# Minibinder variants against a deazaflavin-dependent oxidoreductase

The target was a nitroreductase family deazaflavin-dependent oxidoreductase from Actinomycetes.

Target sequence: MLRRALRAPVRLYRRDLGWLLGHRFLYLVHRGRDSGRLRETVLEVVRYRPDTGEVVVVSGWGTRSQWYRNITSSPAVEVRVGRQHYRHPRQRVLDESETADLLAGYVRKHPHVARALARTTGWPLLTPEGRAELARRLPAVSFTPRDHVGSA

Starting binder sequence: SEQEEKERKLSNALGLLAEAVSALIAAGGTDPKLISAVGDKAMALFMVTQDFDSTLDVFRRVSKRYMKRHPQHAKIIRGLLKLVERLNADDD

Structure prediction before any mutation:
């Protein structure tokens, strides 16, 4: 039955099968700022650094996304990516310069998806000037595991 | 307004996906380049909907409006809408 397909990303991660999605997606457990209830969201990983375990996601609606508002109110409870579980990860909102570089790297790594996103959203993602503008509007959040050496 | 911008972005994503699916079907359904293009547009749609915090009602409204304006894509979008509706019925 097709009911499992829409919830498949969340259900895959609940069953510890998220590694089937590699490091392209991230499962985020975050706490509702008003209700206190745990919520589950699957996001695209914009950058993954295997040497530190760093994963970075972007809020495409700026500060308005519910997952972003929740984790800025109360830090992420858990992140799962590949076969890894980051319990209470270190989280950091990137600055504008870091975000612009992040977006440039994404365009280089996924040029066809980046073109589709630019057409879909109207974001000026494909030029350096456009990325600088986007970096002023779109928060990017980095997660790293707490037990990694060299976390700053 | 922000709501109009969100709905426009969703409508654009539906259109790009429908175009990619139409091209794949017209080419016989097995061309790897066209399959990849469908995947790219599906990813863009996923990102737009995940960042919305959109309800099913918004998706339904935008999909129905899109089908009215683009009858040539109506079958594809109707199929997508029915799939989304069935999959979200368990998560009221």
């Amino acid at each position: 039955m097709l009911r499992r397909a829409l919830r498949a990303p969340v259900r895959l991660y609940r069953r510890d099968l998220g590694w089937l999605l590699g490091h392209r997606f991230l499962y985020l457990v975050h706490r509702g700022r008003d209700s206190g209830r745990l919520r589950e969201t699957v996001l695209e990983v914009v950058r993954y650094r295997p040497d530190t375990g760093e994963v970075v996601v972007v809020s495409g609606w700026g500060t308005r996304s519910q997952w972003y508002r929740n984790i800025t109110s109360s830090p992420a409870v858990e992140v799962r990516v590949g076969r890894q579980h980051y319990r209470h990860p270190r989280q950091r909102v990137l600055d504008e310069s870091e975000t612009a570089d992040l977006l440039a790297g994404y365009v280089r790594k996924h040029p066809h998806v980046a073109r589709a996103l630019a057409r879909t959203t109207g974001w000026p993602l494909l030029t350096p000037e456009g990325r600088a503008e986007l970096a002023r509007r779109l928060p990017a959040v980095s997660f790293t595991p707490r037990d990694h050496v060299g976390s700053a | 307004s922000e709501q109009e911008e969100k709905e426009r972005k969703l409508s654009n994503a539906l259109g790009l996906l429908a175009e990619a699916v139409s091209a794949l079907i017209a080419a016989g359904g097995t061309d790897p380049k066209l399959i990849s293009a469908v995947g790219d547009k599906a990813m863009a749609l996923f990102m737009v909907t995940q960042d919305f915090d959109s309800t099913l009602d918004v998706f339904r409204r935008v999909s129905k409006r899109y089908m009215k304006r683009h009858p040539q894509h109506a079958k594809i979008i109707r199929g997508l809408l029915k799939l989304v509706e069935r999959l979200n019925a368990d998560d009221d």

All structures and binding outcomes described here were predicted by computation, and none was measured in an experiment.

## Helices 1 and 2 and the surfaces they face

The first mutant, L16R+R86E, was expected to reduce affinity relative to the starting design, which stayed as the reference. Binder Leu16, in helix 1, had rested against target Arg119 and Thr120, while binder Arg86, in helix 4, had only grazed target Arg3. The mutant could not be placed reliably on the target. An arginine facing target Arg119 may have been repelled, but the two changes were not tested apart.

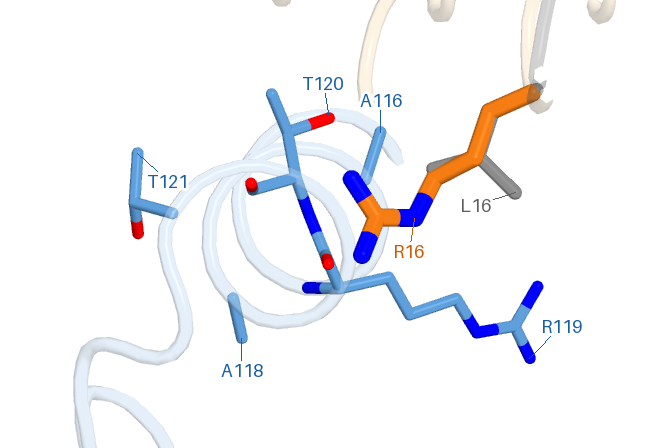
L16R, overlaid on the reference pose near target Arg119 and Thr120, with the old side chain gray, the new one orange and target residues blue. The close-ups each come from a single predicted structure, whose polar contacts are dashed; the discussion ignores those that don't recur across predictions.

M47I, in helix 2, was expected to enhance affinity greatly, and it became the reference. Both methionine and isoleucine lay against target Glu44, on a strand, and Leu117, on a helix, so the contacts alone did not explain the gain. The shorter, branched isoleucine may have filled this space while giving up less flexibility on binding.

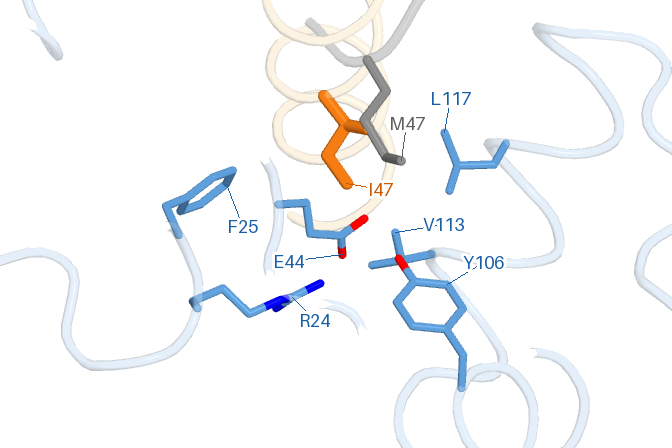
M47I among target Phe25, Glu44, Tyr106, Val113 and Leu117.

With E2S, predicted affinity fell, and the change was dropped. Binder Glu2, at the start of helix 1, had been in slight contact with target Trp61 and Arg64, and serine kept only a faint contact with Arg64. Binder Asp51 settled against target Trp61 without making up the difference. The likely cost was the loss of a negative charge near the arginine.

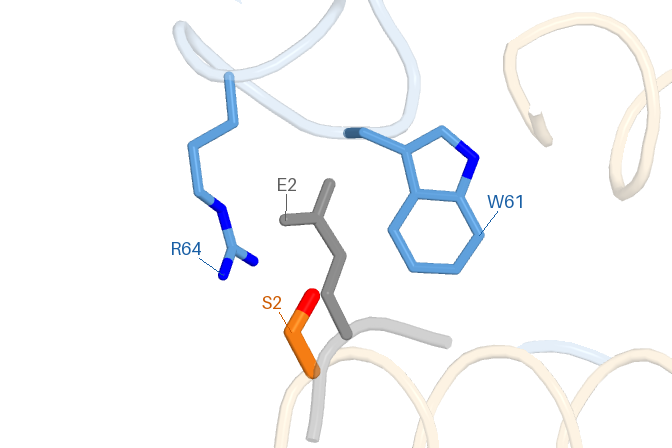
E2S beside target Trp61 and Arg64.

A large reduction in affinity was expected from M43W+D53Q, which was also dropped. Binder Met43, in helix 2, had touched target Arg24, Phe25 and Val113, and tryptophan kept the first two but lost Val113. Binder position 53, in a loop, had no lasting target contact as either residue. A rigid indole may have fitted poorly where methionine could bend, although an effect on the binder's loop could not be excluded.

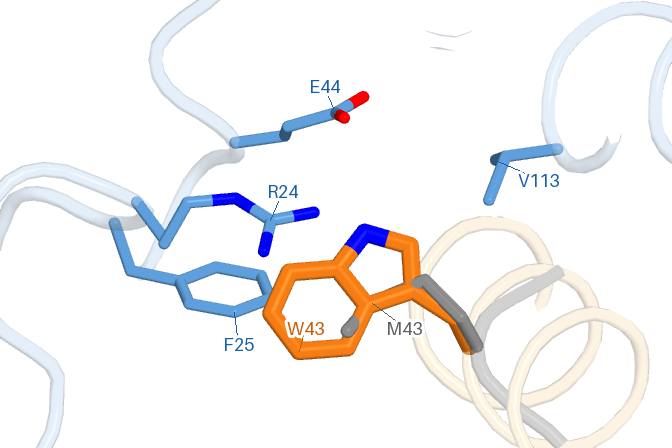
M43W with target Arg24, Phe25, Glu44 and Val113.

A13L+F52I was expected to reduce affinity and was not kept. Binder Leu13 pressed more closely on target Thr120 than alanine had, and binder Ile52 still met target Trp61. A salt bridge appeared between binder Glu2 and target Arg64, as did a hydrogen bond from binder Asp51 to the backbone of target Gly60. However, binder Leu16 lost target Arg119, and binder Lys41 and Ala44 both lost target Ala116. The larger residue at 13 may have levered the binder off that target helix, or the aromatic ring at 52 may have been missed.

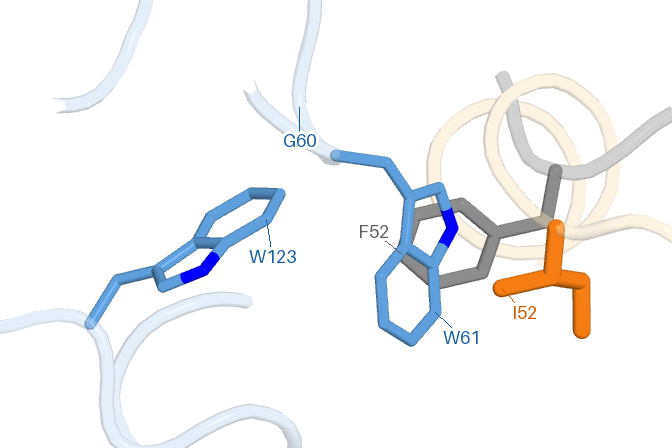
F52I next to target Gly60, Trp61 and Trp123.

## Helix 2 and the loop that follows it

For V48K+D51V, predicted affinity dropped sharply, and the reference stood. Binder Val48 had sat against target Thr120, and binder Asp51 had brushed target Trp61 and Trp123. The mutant had no dependable bound position, so its contacts could not be read. Burying a lysine's charge where valine had fitted was one plausible cause.

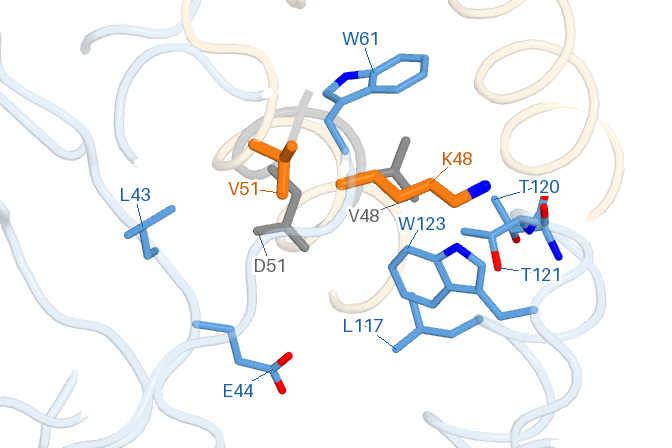
V48K+D51V, overlaid on the reference pose, with target Glu44, Trp61, Leu117, Thr120 and Trp123.

D40T+Q50Y was expected to reduce affinity greatly and was set aside. Binder Asp40 had lain against target His112 and Val113, while binder Gln50 had just reached target Leu6 and Val42. Again the mutant's placement was uncertain. Either removing the acid beside target His112 or adding a bulky ring at binder position 50 could have been responsible.

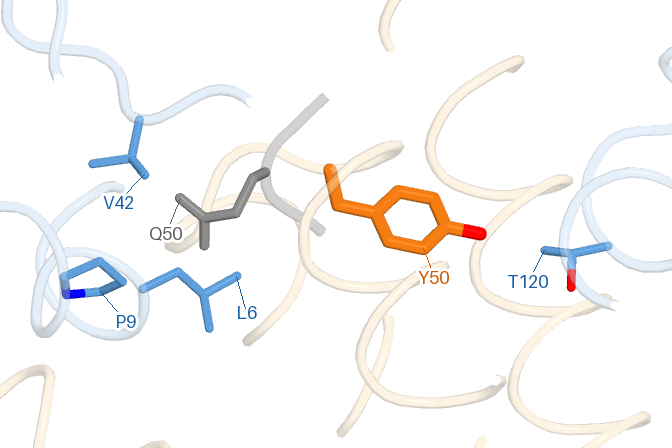
Q50Y, overlaid on the reference pose, near target Leu6, Pro9 and Val42.

D51Q+S54I was expected to enhance affinity greatly, and both changes joined M47I in the reference. Where binder Asp51 had only skimmed target Trp61 and Trp123, Gln51 formed hydrogen bonds to the backbone of target Val58 and Gly60. Binder Ile54 remained peripheral, adding a light touch on target Ala5 to the one serine had made on Leu6. Elsewhere, binder Phe52 gained target Thr121 and Trp123, and binder Lys9 bonded to the backbone of that threonine, while binder Lys41 lost target Ala116. Glutamine is longer than aspartate and can donate hydrogen bonds, which made it the likelier contributor, though neither change was isolated.

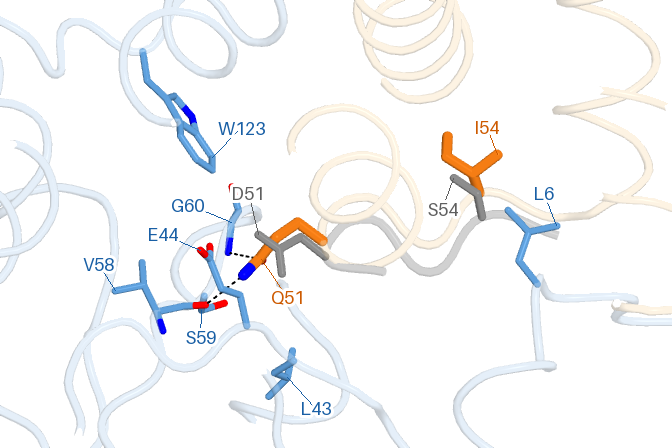
D51Q+S54I with target Leu6, Val58, Ser59, Gly60 and Trp123.

Much weaker binding was predicted for F52Y+N88V, so neither change was retained. Binder Phe52 had nestled among target Trp61, Thr121 and Trp123. Tyrosine kept Trp61 and bonded to the backbone of target Gly60, but left the other two. In helix 4, binder Asn88 had contacted target Leu6 and hydrogen-bonded to the backbone of target Arg7 and Ala8, whereas valine, whose side chain cannot make such bonds, scarcely reached target Ala5. The binder also shifted on the target, and either change might have moved it.

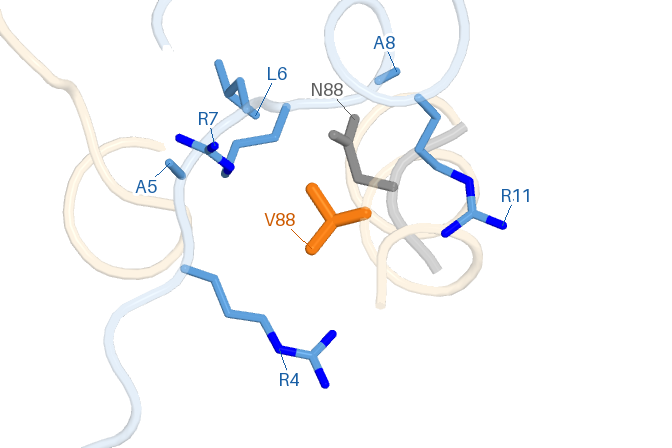
N88V beside target residues Arg4 to Ala8 and Arg11.

## Helix 1 and the target's N-terminal segment

E2D was expected to leave affinity about the same, and the reference kept Glu2. Both acids lay against target Trp61, and aspartate added a salt bridge to target Arg64. Taken with E2S, this suggested that negative charge mattered more here than side-chain length.

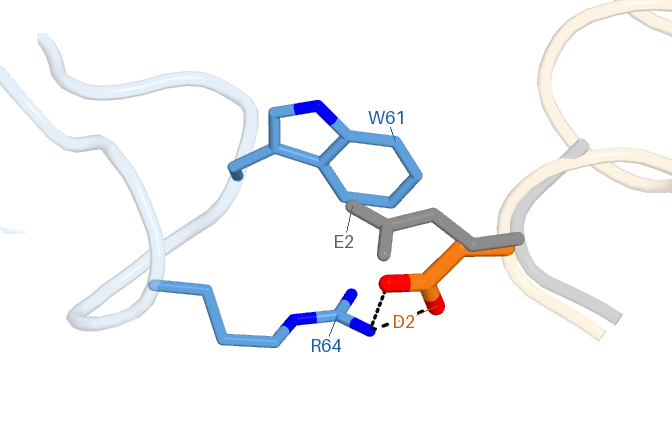
E2D beside target Trp61 and Arg64.

L87D lowered the expected affinity and was discarded. Binder Leu87 had made glancing contacts with target Ala8 and Arg11, and aspartate made similarly faint ones with target Ala5 and Arg11, forming no salt bridge. Binder Asn88 lost its bond to the backbone of target Ala8, and binder Phe52 lost target Thr121. Aspartate is a poor helix former and may have unsettled helix 4.

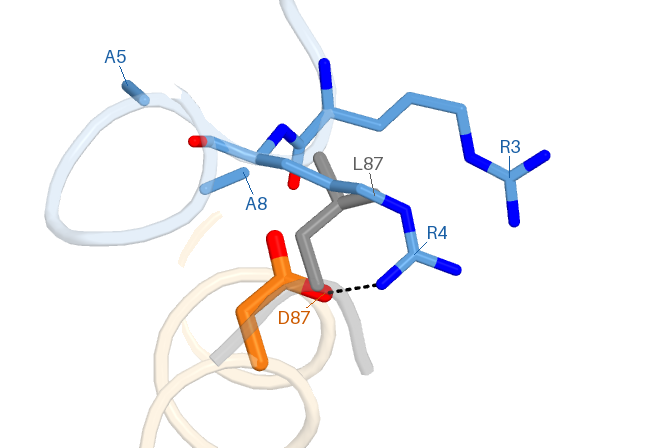
L87D near target Arg3, Arg4, Ala5 and Ala8.

The mutant N12L+D53Q was expected to reduce affinity and went no further. Binder Asn12 had both touched target Thr120 and hydrogen-bonded to its backbone, and leucine preserved only the touch. Binder Gln53 came just within reach of target Ala5 and Thr41, and binder Ile54 gained a backbone bond with target Leu6. The lost hydrogen bond was a plausible cause, but D53Q was never tried alone and may have contributed.

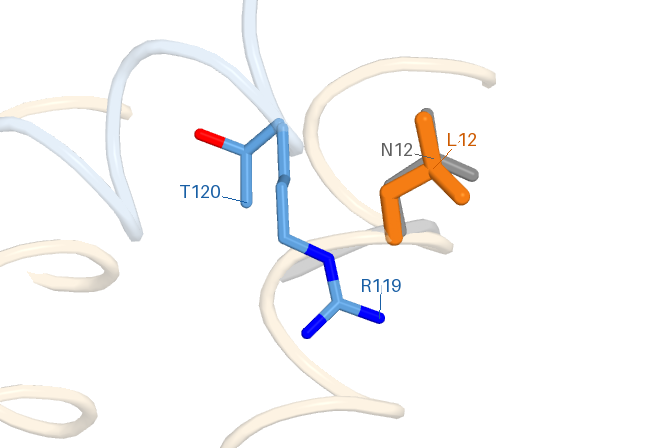
N12L against target Arg119 and Thr120.

Predicted affinity was essentially unchanged by T55D, which was not adopted. This binder loop position traded marginal contacts with target Arg4 and Ala5 for one with target Leu6. Binder Lys41 regained target Ala116, and the backbone of binder Leu87 bonded to target Arg11, with no evident net benefit.

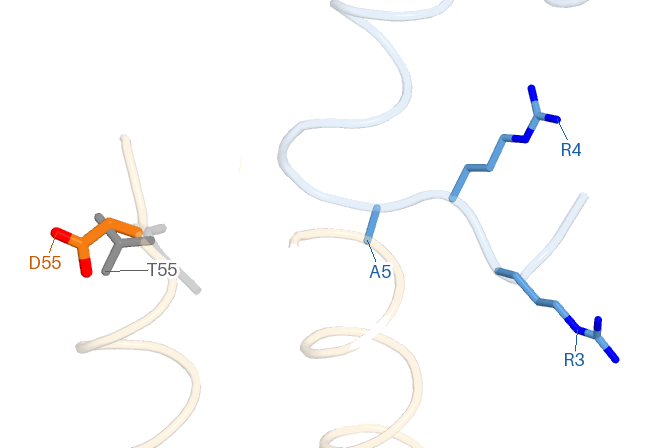
T55D near target Arg3, Arg4 and Ala5.

L56K, in helix 3, was expected to make little difference to affinity, and leucine stayed. Binder Leu56 had leaned on target Arg4 and Leu6. Lysine kept the Leu6 contact and formed a backbone-to-backbone bond with Arg4. Target Leu6 also gained a backbone bond with binder Ile54 and a contact with binder Val84, and target Arg11 again bonded to the backbone of binder Leu87. Lysine's long aliphatic stem may have stood in for leucine, but the added contacts brought no predicted advantage.

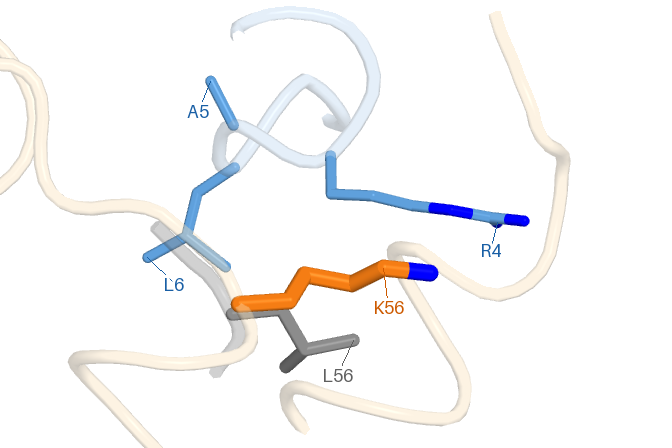
L56K alongside target Arg4, Ala5 and Leu6.

Reduced affinity was expected for L87M+N88F, and the reference was retained. Binder Met87 bonded through its backbone to target Arg11, and binder Lys41 regained target Ala116. Binder Phe88 covered target Leu6, Ala8 and Pro9 but gave up asparagine's bonds to the backbone of target Arg7 and Ala8. As with N88V, nonpolar contact seemed a poor substitute for those bonds, although both mutants carried a second change.

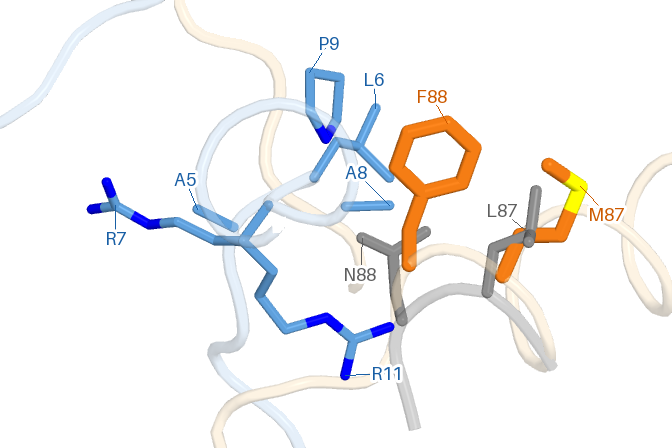
L87M+N88F with target Leu6, Arg7, Ala8, Pro9 and Arg11.

## Helix 2 and the target's strands

K9I+Q50R was expected to enhance affinity and became the reference. Binder Ile9 stayed against target Thr121, though without lysine's bond to its backbone. Binder Gln50 had been only loosely near target Leu6, Pro9 and Val42, whereas Arg50 hydrogen-bonded to the Leu6 backbone and lay along Val42. The backbone of binder Leu87 also bonded to target Arg11. Arginine's reach may have let it link the target's N-terminal loop and strand, but a share for isoleucine could not be ruled out.

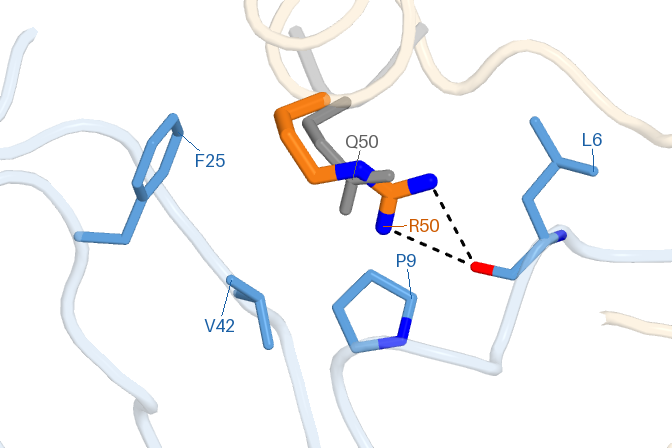
Q50R among target Leu6, Pro9, Phe25 and Val42.

I47H brought a large fall in predicted affinity and was rejected. Binder Ile47 had fitted against target Phe25, Glu44 and Leu117. Histidine kept Leu117 and hydrogen-bonded to Glu44 but lost Phe25, and the bond between binder Leu87 and target Arg11 disappeared. Together with M47I, this suggested that the site preferred a compact, branched hydrocarbon to either a flexible chain or a polar ring.

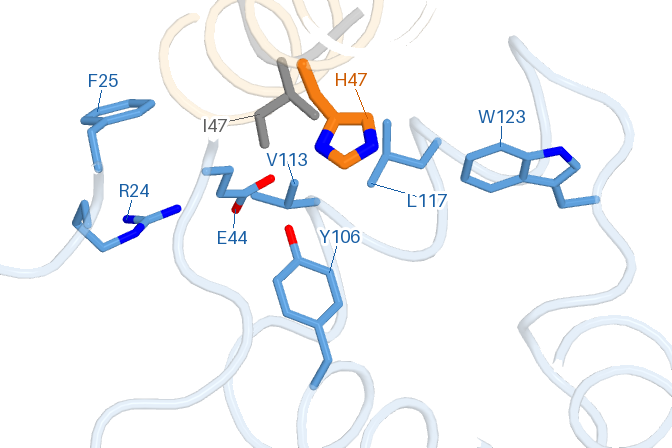
I47H surrounded by target Phe25, Glu44, Tyr106, Val113, Leu117 and Trp123.

## The whole interface

The best design of the series carried K9I+M47I+Q50R+D51Q+S54I and was expected to bind far more strongly than the start. Its interface was predicted with confidence.

Final binder sequence: SEQEEKERILSNALGLLAEAVSALIAAGGTDPKLISAVGDKAMALFIVTRQFDITLDVFRRVSKRYMKRHPQHAKIIRGLLKLVERLNADDD

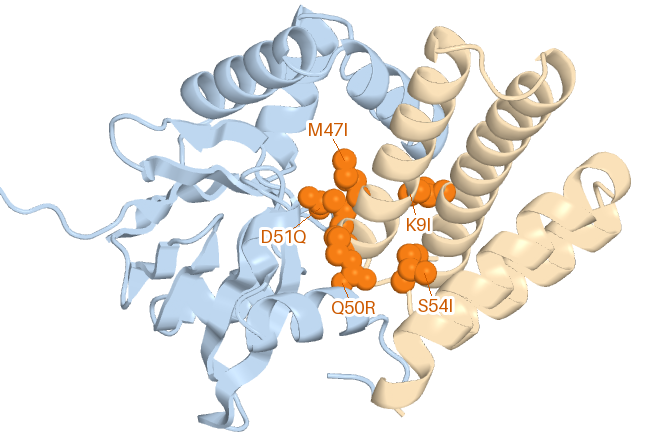
The whole final complex, with the target pale blue, the binder pale orange and the side chains that differ from the start as orange spheres.

The predictions favored a binder anchored by helix 2. The clearest preference, supported by single changes, was for isoleucine at binder position 47, against target Phe25, Glu44 and Leu117. Paired changes pointed to long hydrogen-bond donors that reached the target's backbone: binder Gln51 for target Val58 and Gly60, and binder Arg50 for target Leu6. These arrived with binder Ile54 and Ile9, respectively, and shared the credit with them.

Around that core, and also on paired evidence, the predictions favored keeping the binder's flexible Met43 by target Phe25 and Val113, its aromatic Phe52 by target Trp61 and Trp123, and its small Ala13 and nonpolar Leu16 and Val48 near target Thr120. They likewise favored binder Asn12 and Asn88, whose amides bonded to the target's backbone. Binder position 2 accepted either acid, and positions 55 and 56 each tolerated the charged residue tried.

The predictions disfavored histidine at binder position 47, aspartate at 87 and serine at 2. Less certainly, they argued against positive charge at 16 or 48, bulky rings at 43 or 50, and exchanging either asparagine's hydrogen bonds for nonpolar contact.